The target is a START domain-containing protein from Halodesulfovibrio.

Target sequence: MNDSFFEIQQRDLAVLIEEHGETVTLTQNKADTPINMMISSVPDAPNWVREYRQRDETNWFVARVVGSDLPTGLSAKVAVTDSIGTKFTMQDFKPIGRPHNGKFVGYMLALVTNTRLGGL

Starting binder sequence: MSVQERIHERLEKLAKENGFVLKRFILMEINDDGNIQYLILIRLEEASVFAEYDKKTGKIENIRSDDYINEKVVKVFNEILEIVKEELQ

Predicted structure:
């Protein structure tokens, strides 16, 4: 993969997120970072999640984020607060595609909420 | 002609036949351990649709659109997604 192909894919992902995503707050080590994400509900835990804890009925989501937007050093679970105040906990994350010069075009975050969506 | 170029030409023709201009077509292939997925963005003038296509299941999933798109635009988006699915197998 050459540099221009990587940049095109990263830019394409950014366009997708700008058009159908939202600005969220990512909280790590008590520090808040505004970041653009596209959050989608999924029926079950993604198969790439290595560990998860399920206490009650858990609502799973996958977020996509541009690689250059994600803070470095995501070594612990982080919190995400979406644009309407819904709070998520990140269970795991996975790069999108192959690395290019130690970087990835994007990441997928596996998110859960402790609140049952739909009220019941 | 690549698959993406062939799809683009078909979409431009369909859009024009329905009175729209295809402003943007993004088809992003993601190879996830041999499972090929596609992220799709289509913009017809001021309205756009995002969708995912999973080649293993053959299904279009996670469709997202702009707020309050009219019925004619929805119909054209559905026809577009069927063309993309057909060409990607």
């Amino acid at each position: 993969m050459n540099d221009s192909f990587f940049e095109i894919q990263q830019r394409d992902l950014a366009v997708l997120i700008e058009e159908h995503g939202e600005t969220v707050t990512l909280t790590q080590n008590k520090a808040d970072t505004p970041i653009n994400m596209m959050i989608s509900s999924v029926p079950d835990a993604p198969n790439w999640v290595r560990e998860y804890r399920q206490r009650d009925e858990t609502n799973w989501f996958v977020a996509r984020v541009v690689g250059s937007d994600l803070p470095t050093g995501l070594s612990a679970k982080v919190a995400v607060t979406d644009s309407i105040g819904t709070k998520f906990t990140m269970q795991d994350f996975k790069p999108i595609g192959r690395p290019h010069n130690g970087k990835f075009v994007g990441y997928m975050l596996a998110l859960v909420t402790n609140t049952r969506l739909g009220g019941l | 002609m690549s698959v993406q170029e062939r799809i683009h030409e078909r979409l431009e023709k369909l859009a024009k036949e329905n009175g729209f201009v295809l402003k943007r077509f993004i088809l992003m292939e993601i190879n996830d351990d041999g499972n090929i997925q596609y992220l799709i963005l289509i913009r017809l003038e001021e309205a756009s649709v995002f969708a995912e296509y999973d080649k293993k299941t053959g299904k279009i999933e996670n469709i997202r659109s702009d707020d309050y798109i009219n019925e004619k635009v929805v119909k054209v988006f559905n026809e577009i997604l069927e063309i993309v699915k057909e060409e990607l197998q």

All structures and binding effects described here are computed predictions, not measurements.

## Candidate 1: L39I

What L39I does, in the prediction, is sharply reduce binding. Leu39, on the binder's second strand, rests against target Leu16 and Arg64. With isoleucine, no reliable complex emerges. The two side chains are the same size, so branching next to the backbone probably gives the wrong shape or too little reach. The starting design remains the running best.

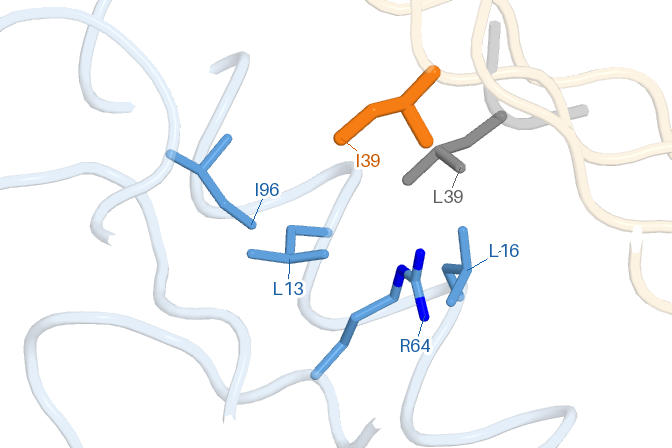
L39I, with the old side chain in gray, the new one in orange, and target Leu13, Leu16, Arg64 and Ile96 in blue. In every panel, a dashed line is a polar contact in that particular model; only those that persist from model to model count as bonds in the text.

## Candidate 2: L39V

Should L39V be adopted, the target is expected to be held far more weakly. Valine branches like isoleucine but is shorter, and again the binder cannot be placed with confidence. This supports the idea that position 39 must reach out to target Leu16 and Arg64. The swap is dropped.

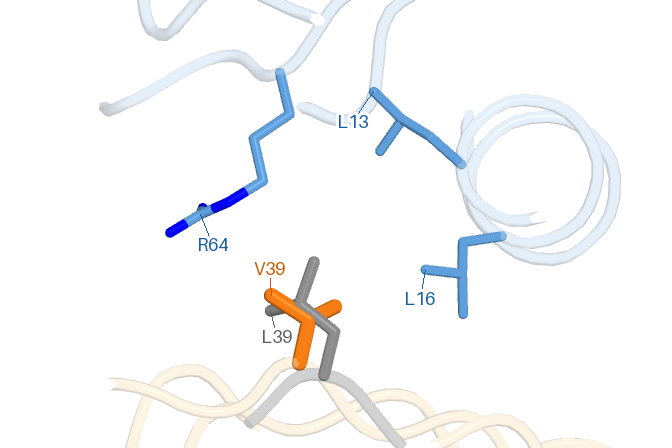
L39V beside target Leu13, Leu16 and Arg64.

## Candidate 3: R64S

Carrying R64S, the binder is severely impaired in predicted binding relative to the running best. The binder's own Arg64, on its fifth strand, hydrogen-bonds to the backbone of target His20 and Ile39 and lies against target His20 and Met38. Serine is presumably too short to span that gap. The candidate has no dependable placement and is set aside.

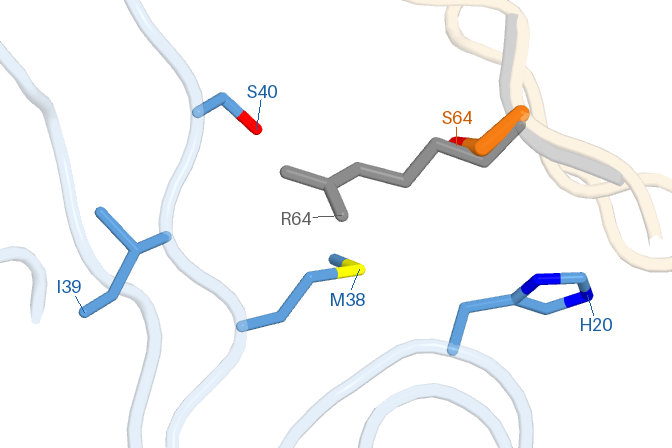
R64S laid onto the earlier design's pose, with target His20, Met38, Ile39 and Ser40.

## Candidate 4: L39W

Carrying L39W, the binder is predicted to attach more firmly. Tryptophan keeps leucine's contacts with target Leu16 and Arg64 and extends to target Ile96 and Met108. Its broad ring probably covers nonpolar surface that the smaller side chains leave open. Nearby, binder Met28 picks up target Asp12, while binder Ile30 loses target Ile96. This candidate becomes the running best.

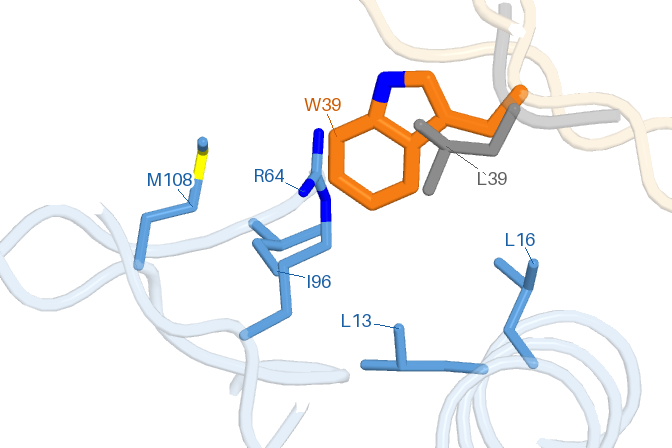
L39W among target Leu13, Leu16, Arg64, Ile96 and Met108.

## Candidate 5: R24H

R24H in the binder is expected to lower affinity greatly. Arg24, on the binder's first strand, leans on target Val15 and forms a salt bridge with target Glu19, both helix residues. Histidine only grazes Glu19, and the binder shifts. Being shorter and mostly uncharged, it likely cannot replace the charge pair. Arg24 stays.

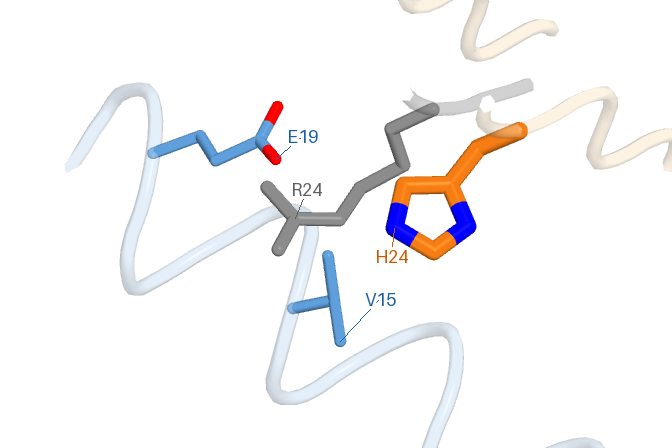
R24H with target Val15 and Glu19.

## Candidate 6: L41P

The computed effect of L41P is a large loss of binding. Binder Leu41, on the second strand, contacts target Leu16 and Glu19, whereas proline keeps only Leu16. The binder shifts: its Arg24 and Ile26 leave target Val15, and its Trp39 leaves target Ile96. New contacts, including a backbone hydrogen bond between binder Glu29 and target Gly97, do not compensate. Proline lacks the backbone NH used in strand pairing and may distort the sheet. The swap is not kept.

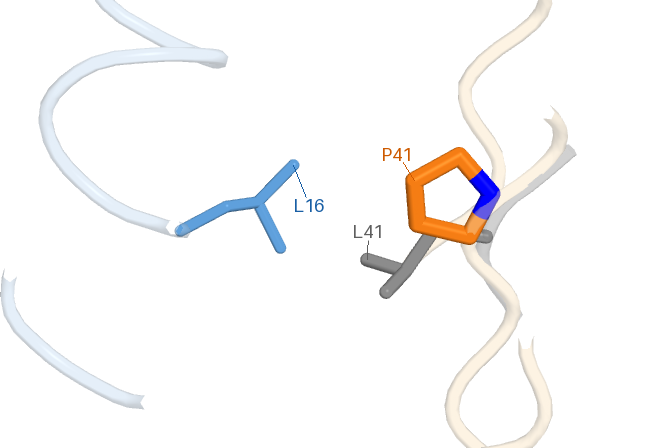
L41P near target Leu16, with the old binder laid onto the new pose.

## Candidate 7: M28D

Should M28D be adopted, the modelled hold on the target becomes much weaker. Binder Met28, on the first strand, nestles against target Gln9, Asp12 and Leu13. With aspartate, no convincing complex forms. It probably gives up that packing while putting a negative charge near target Asp12. Met28 is retained.

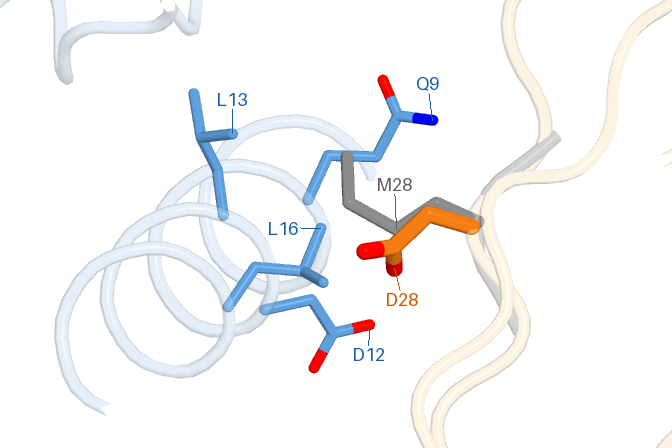
M28D laid onto the earlier design's pose, with target Gln9, Asp12, Leu13 and Leu16.

## Candidate 8: N31E

Carrying N31E, the binder improves on the running best in predicted binding. Binder Asn31, on the first strand, hardly reaches Arg98 in a target loop. Glutamate, longer and negatively charged, forms a salt bridge with it, which plausibly explains the gain. Binder Ile30 also regains its contact with target Ile96. The running best now carries L39W and N31E.

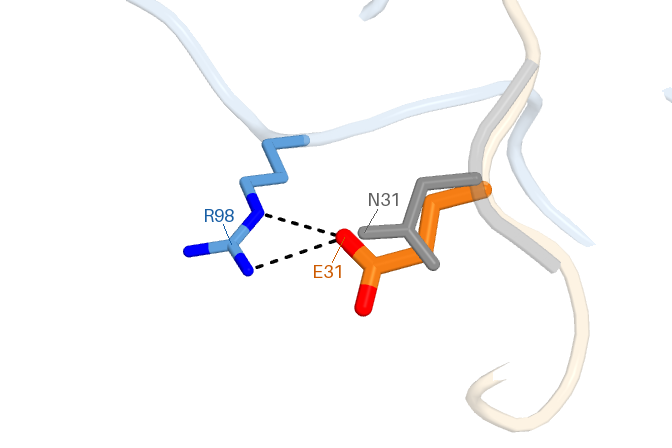
N31E with target Arg98.

## Candidate 9: R43K and S48F

With R43K and S48F together, the binder is predicted to attach far less firmly. In the running best, binder Arg43 on the second strand forms a salt bridge with target Glu19, and binder Ser48 on the third hydrogen-bonds to target His20. The candidate's placement is uncertain. Lysine keeps the charge with less reach, and phenylalanine replaces a small hydroxyl with a bulky ring, so either could be responsible. Neither is carried forward.

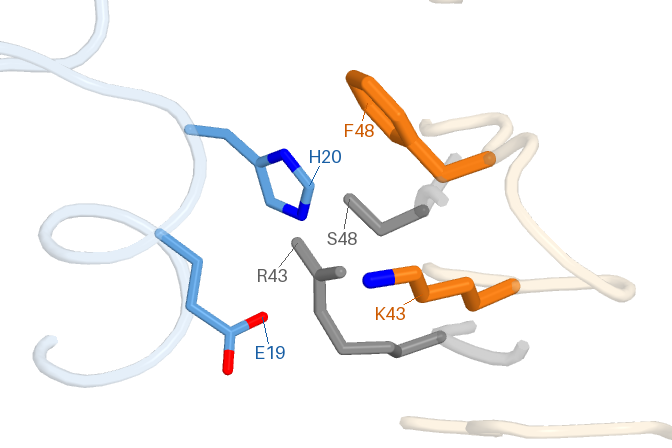
S48F and R43K with target Glu19 and His20.

## Candidate 10: W39L

W39L in the binder is expected to lower affinity substantially. Binder Trp39 here touches target Leu13, Leu16, Arg64, Ile96 and Met108. Leucine retains only Leu16, and binder Met28 loses target Asp12. This reversal suggests that the large ring still matters with Glu31 present in the binder, and Trp39 stays.

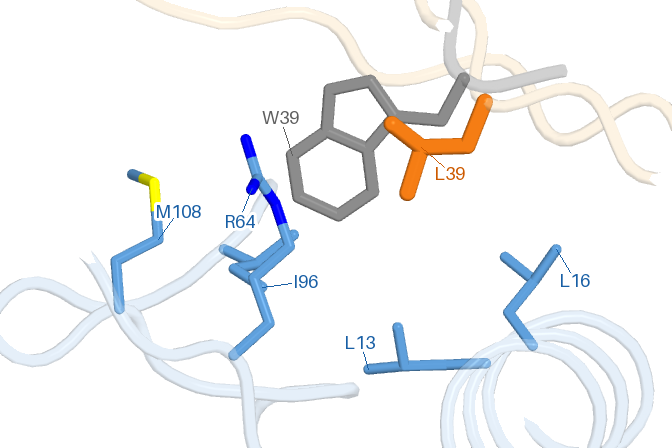
W39L among target Leu13, Leu16, Arg64, Ile96 and Met108.

## Candidate 11: I26R and E29Y

What I26R and E29Y do together is greatly reduce predicted binding. Both sit on the binder's first strand, where Ile26 lies against target Asp12 and Val15, and Glu29 makes a backbone hydrogen bond to target Gln9. After the swaps, no trustworthy arrangement is found. Arginine may suit the surface at target Val15 poorly, but its effect cannot be separated from tyrosine's. Both are dropped.

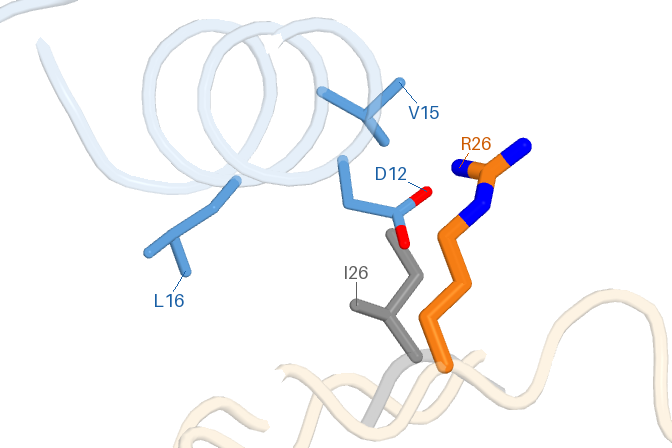
I26R with target Asp12, Val15 and Leu16.

## Candidate 12: S65L and D66A

Should S65L and D66A be adopted, the target is expected to be held more tightly. Ser65 and Asp66, on the binder's fifth strand, only brush target His20. Leu65 remains just as peripheral, while Ala66 settles against the histidine. A less polar edge may be easier to bury, although neither swap is tested alone. Both join the running best.

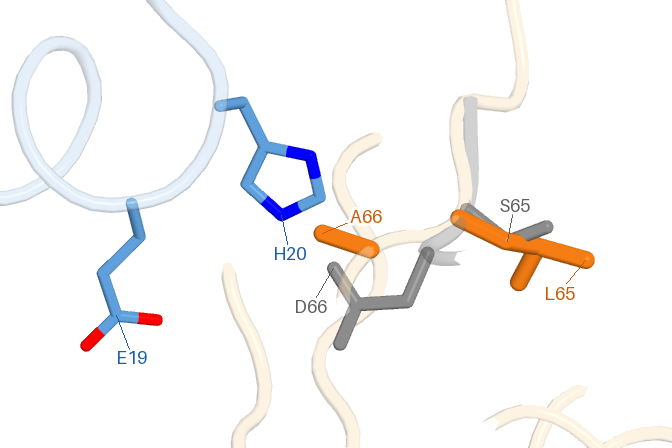
D66A and S65L with target Glu19 and His20.

## Candidate 13: V49A

Carrying V49A, the binder is about level with the running best in computed binding. Position 49, on the binder's third strand, has only marginal contact with target His20 as either valine or alanine. Binder Ala66 loses its packing against His20 at no clear cost, so that contact alone may not explain the previous gain. The running best keeps Val49.

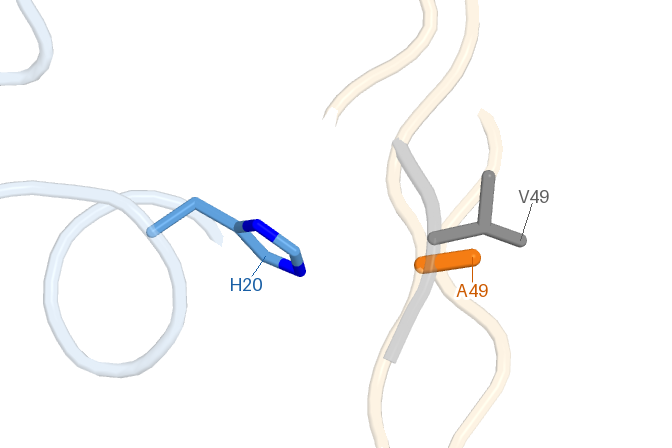
V49A with target His20.

## Candidate 14: I26K

Carrying I26K, the binder is predicted to attach less firmly. Binder Ile26 covers target Asp12 and Val15. Lysine stays against Asp12 and adds a salt bridge to it, but leaves Val15. Binder Leu41 gains target Val15 and loses target Glu19, and binder Trp39 loses target Leu16. The new charge pair apparently does not repay the disturbed packing, and Ile26 is retained.

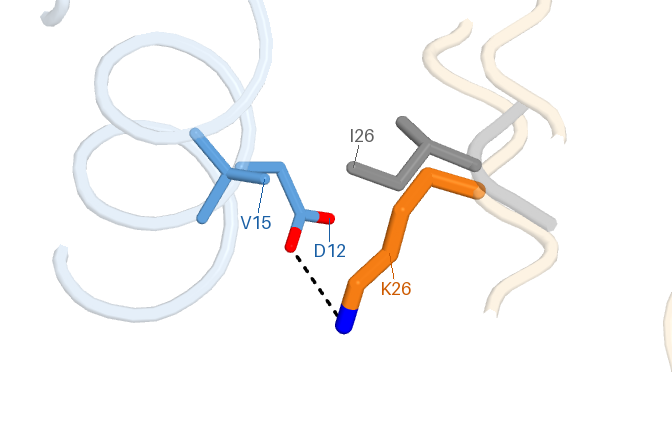
I26K with target Asp12 and Val15.

## Candidate 15: S48Q

S48Q in the binder is expected to lower affinity steeply. Binder Ser48 hydrogen-bonds to target Glu19 and His20 and sits close against the histidine. Glutamine can also form hydrogen bonds, yet it yields no reliable complex. The site probably has room for only a small side chain, which would also fit the candidate containing S48F. Ser48 stays.

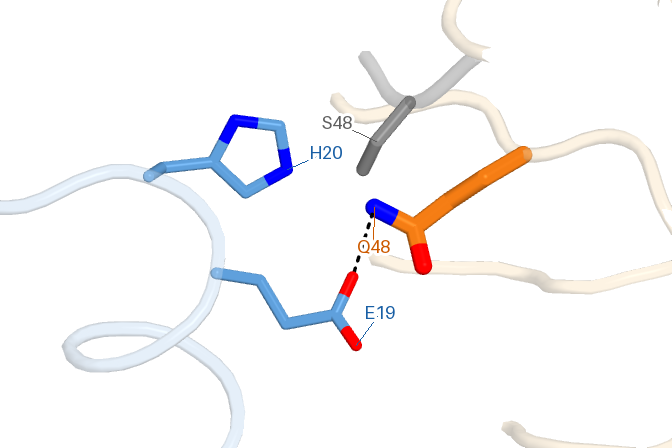
S48Q with target Glu19 and His20.

## Candidate 16: I30Y and V49N

The joint effect of I30Y and V49N is a large drop in predicted binding. Binder Ile30 contacts target Ile96, and tyrosine reaches target Met108 as well, but with the binder docked differently. Binder Val49 skims target His20, whereas asparagine makes no lasting contact. These contacts do not explain the loss or show which swap causes it. Neither is kept.

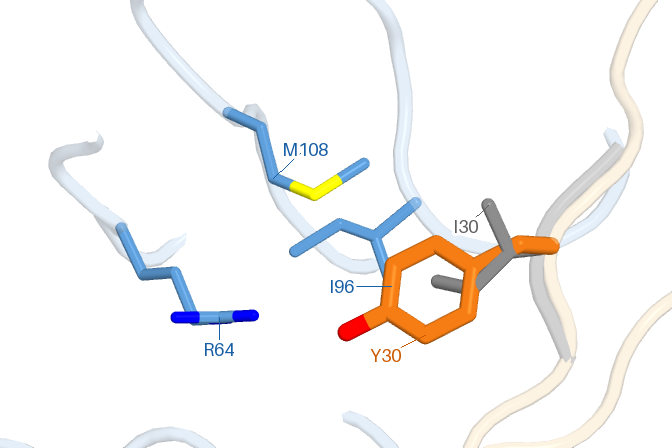
I30Y near target Arg64, Ile96 and Met108, with the old binder laid onto the new pose.

## The best design

Candidate 12 is the best overall. It carries N31E, L39W, S65L and D66A, is predicted to bind far better than the starting design, and has a confidently modelled interface.

Its sequence: MSVQERIHERLEKLAKENGFVLKRFILMEIEDDGNIQYWILIRLEEASVFAEYDKKTGKIENIRLADYINEKVVKVFNEILEIVKEELQ

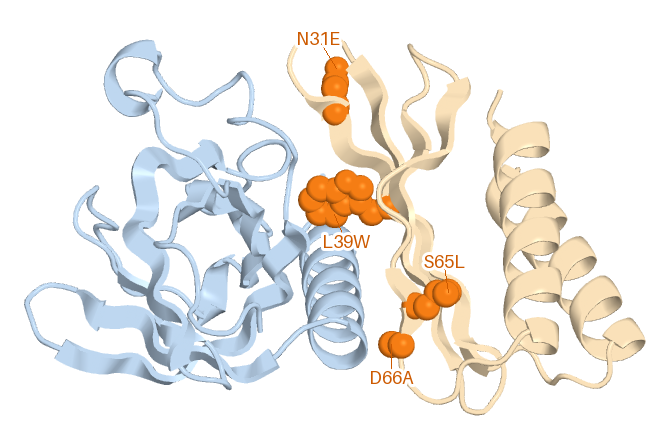
The whole final complex, with the target in pale blue, the binder in pale orange, and side chains that differ from the start as orange spheres.

## What this target wants

The predictions favor a binder sheet with a nonpolar center. Tryptophan is the best residue tried at binder position 39, where it spans target Leu13, Leu16, Arg64, Ile96 and Met108. Binder Ile26, Met28 and Leu41 cover the target helix, helped by binder Phe50, which is never varied, while binder Ile30 meets target Ile96.

Around that center, they favor well-matched polar groups: binder Arg24 and Arg43 at target Glu19, a small binder Ser48 at target Glu19 and His20, and a long binder Arg64 reaching the target backbone. Binder Asp32 and Glu52 pair with target Lys94 and Arg64, respectively, though neither is tested. Glutamate is favored at binder position 31, although its salt bridge to target Arg98 is not among the final model's contacts. Binder Leu65 and Ala66 are favored as a pair.

In the binder, the predictions argue against smaller aliphatic residues at 39, shorter replacements for the arginines at 24 and 64, proline at 41, bulk at 48, and charge in place of nonpolar packing at 26 or 28.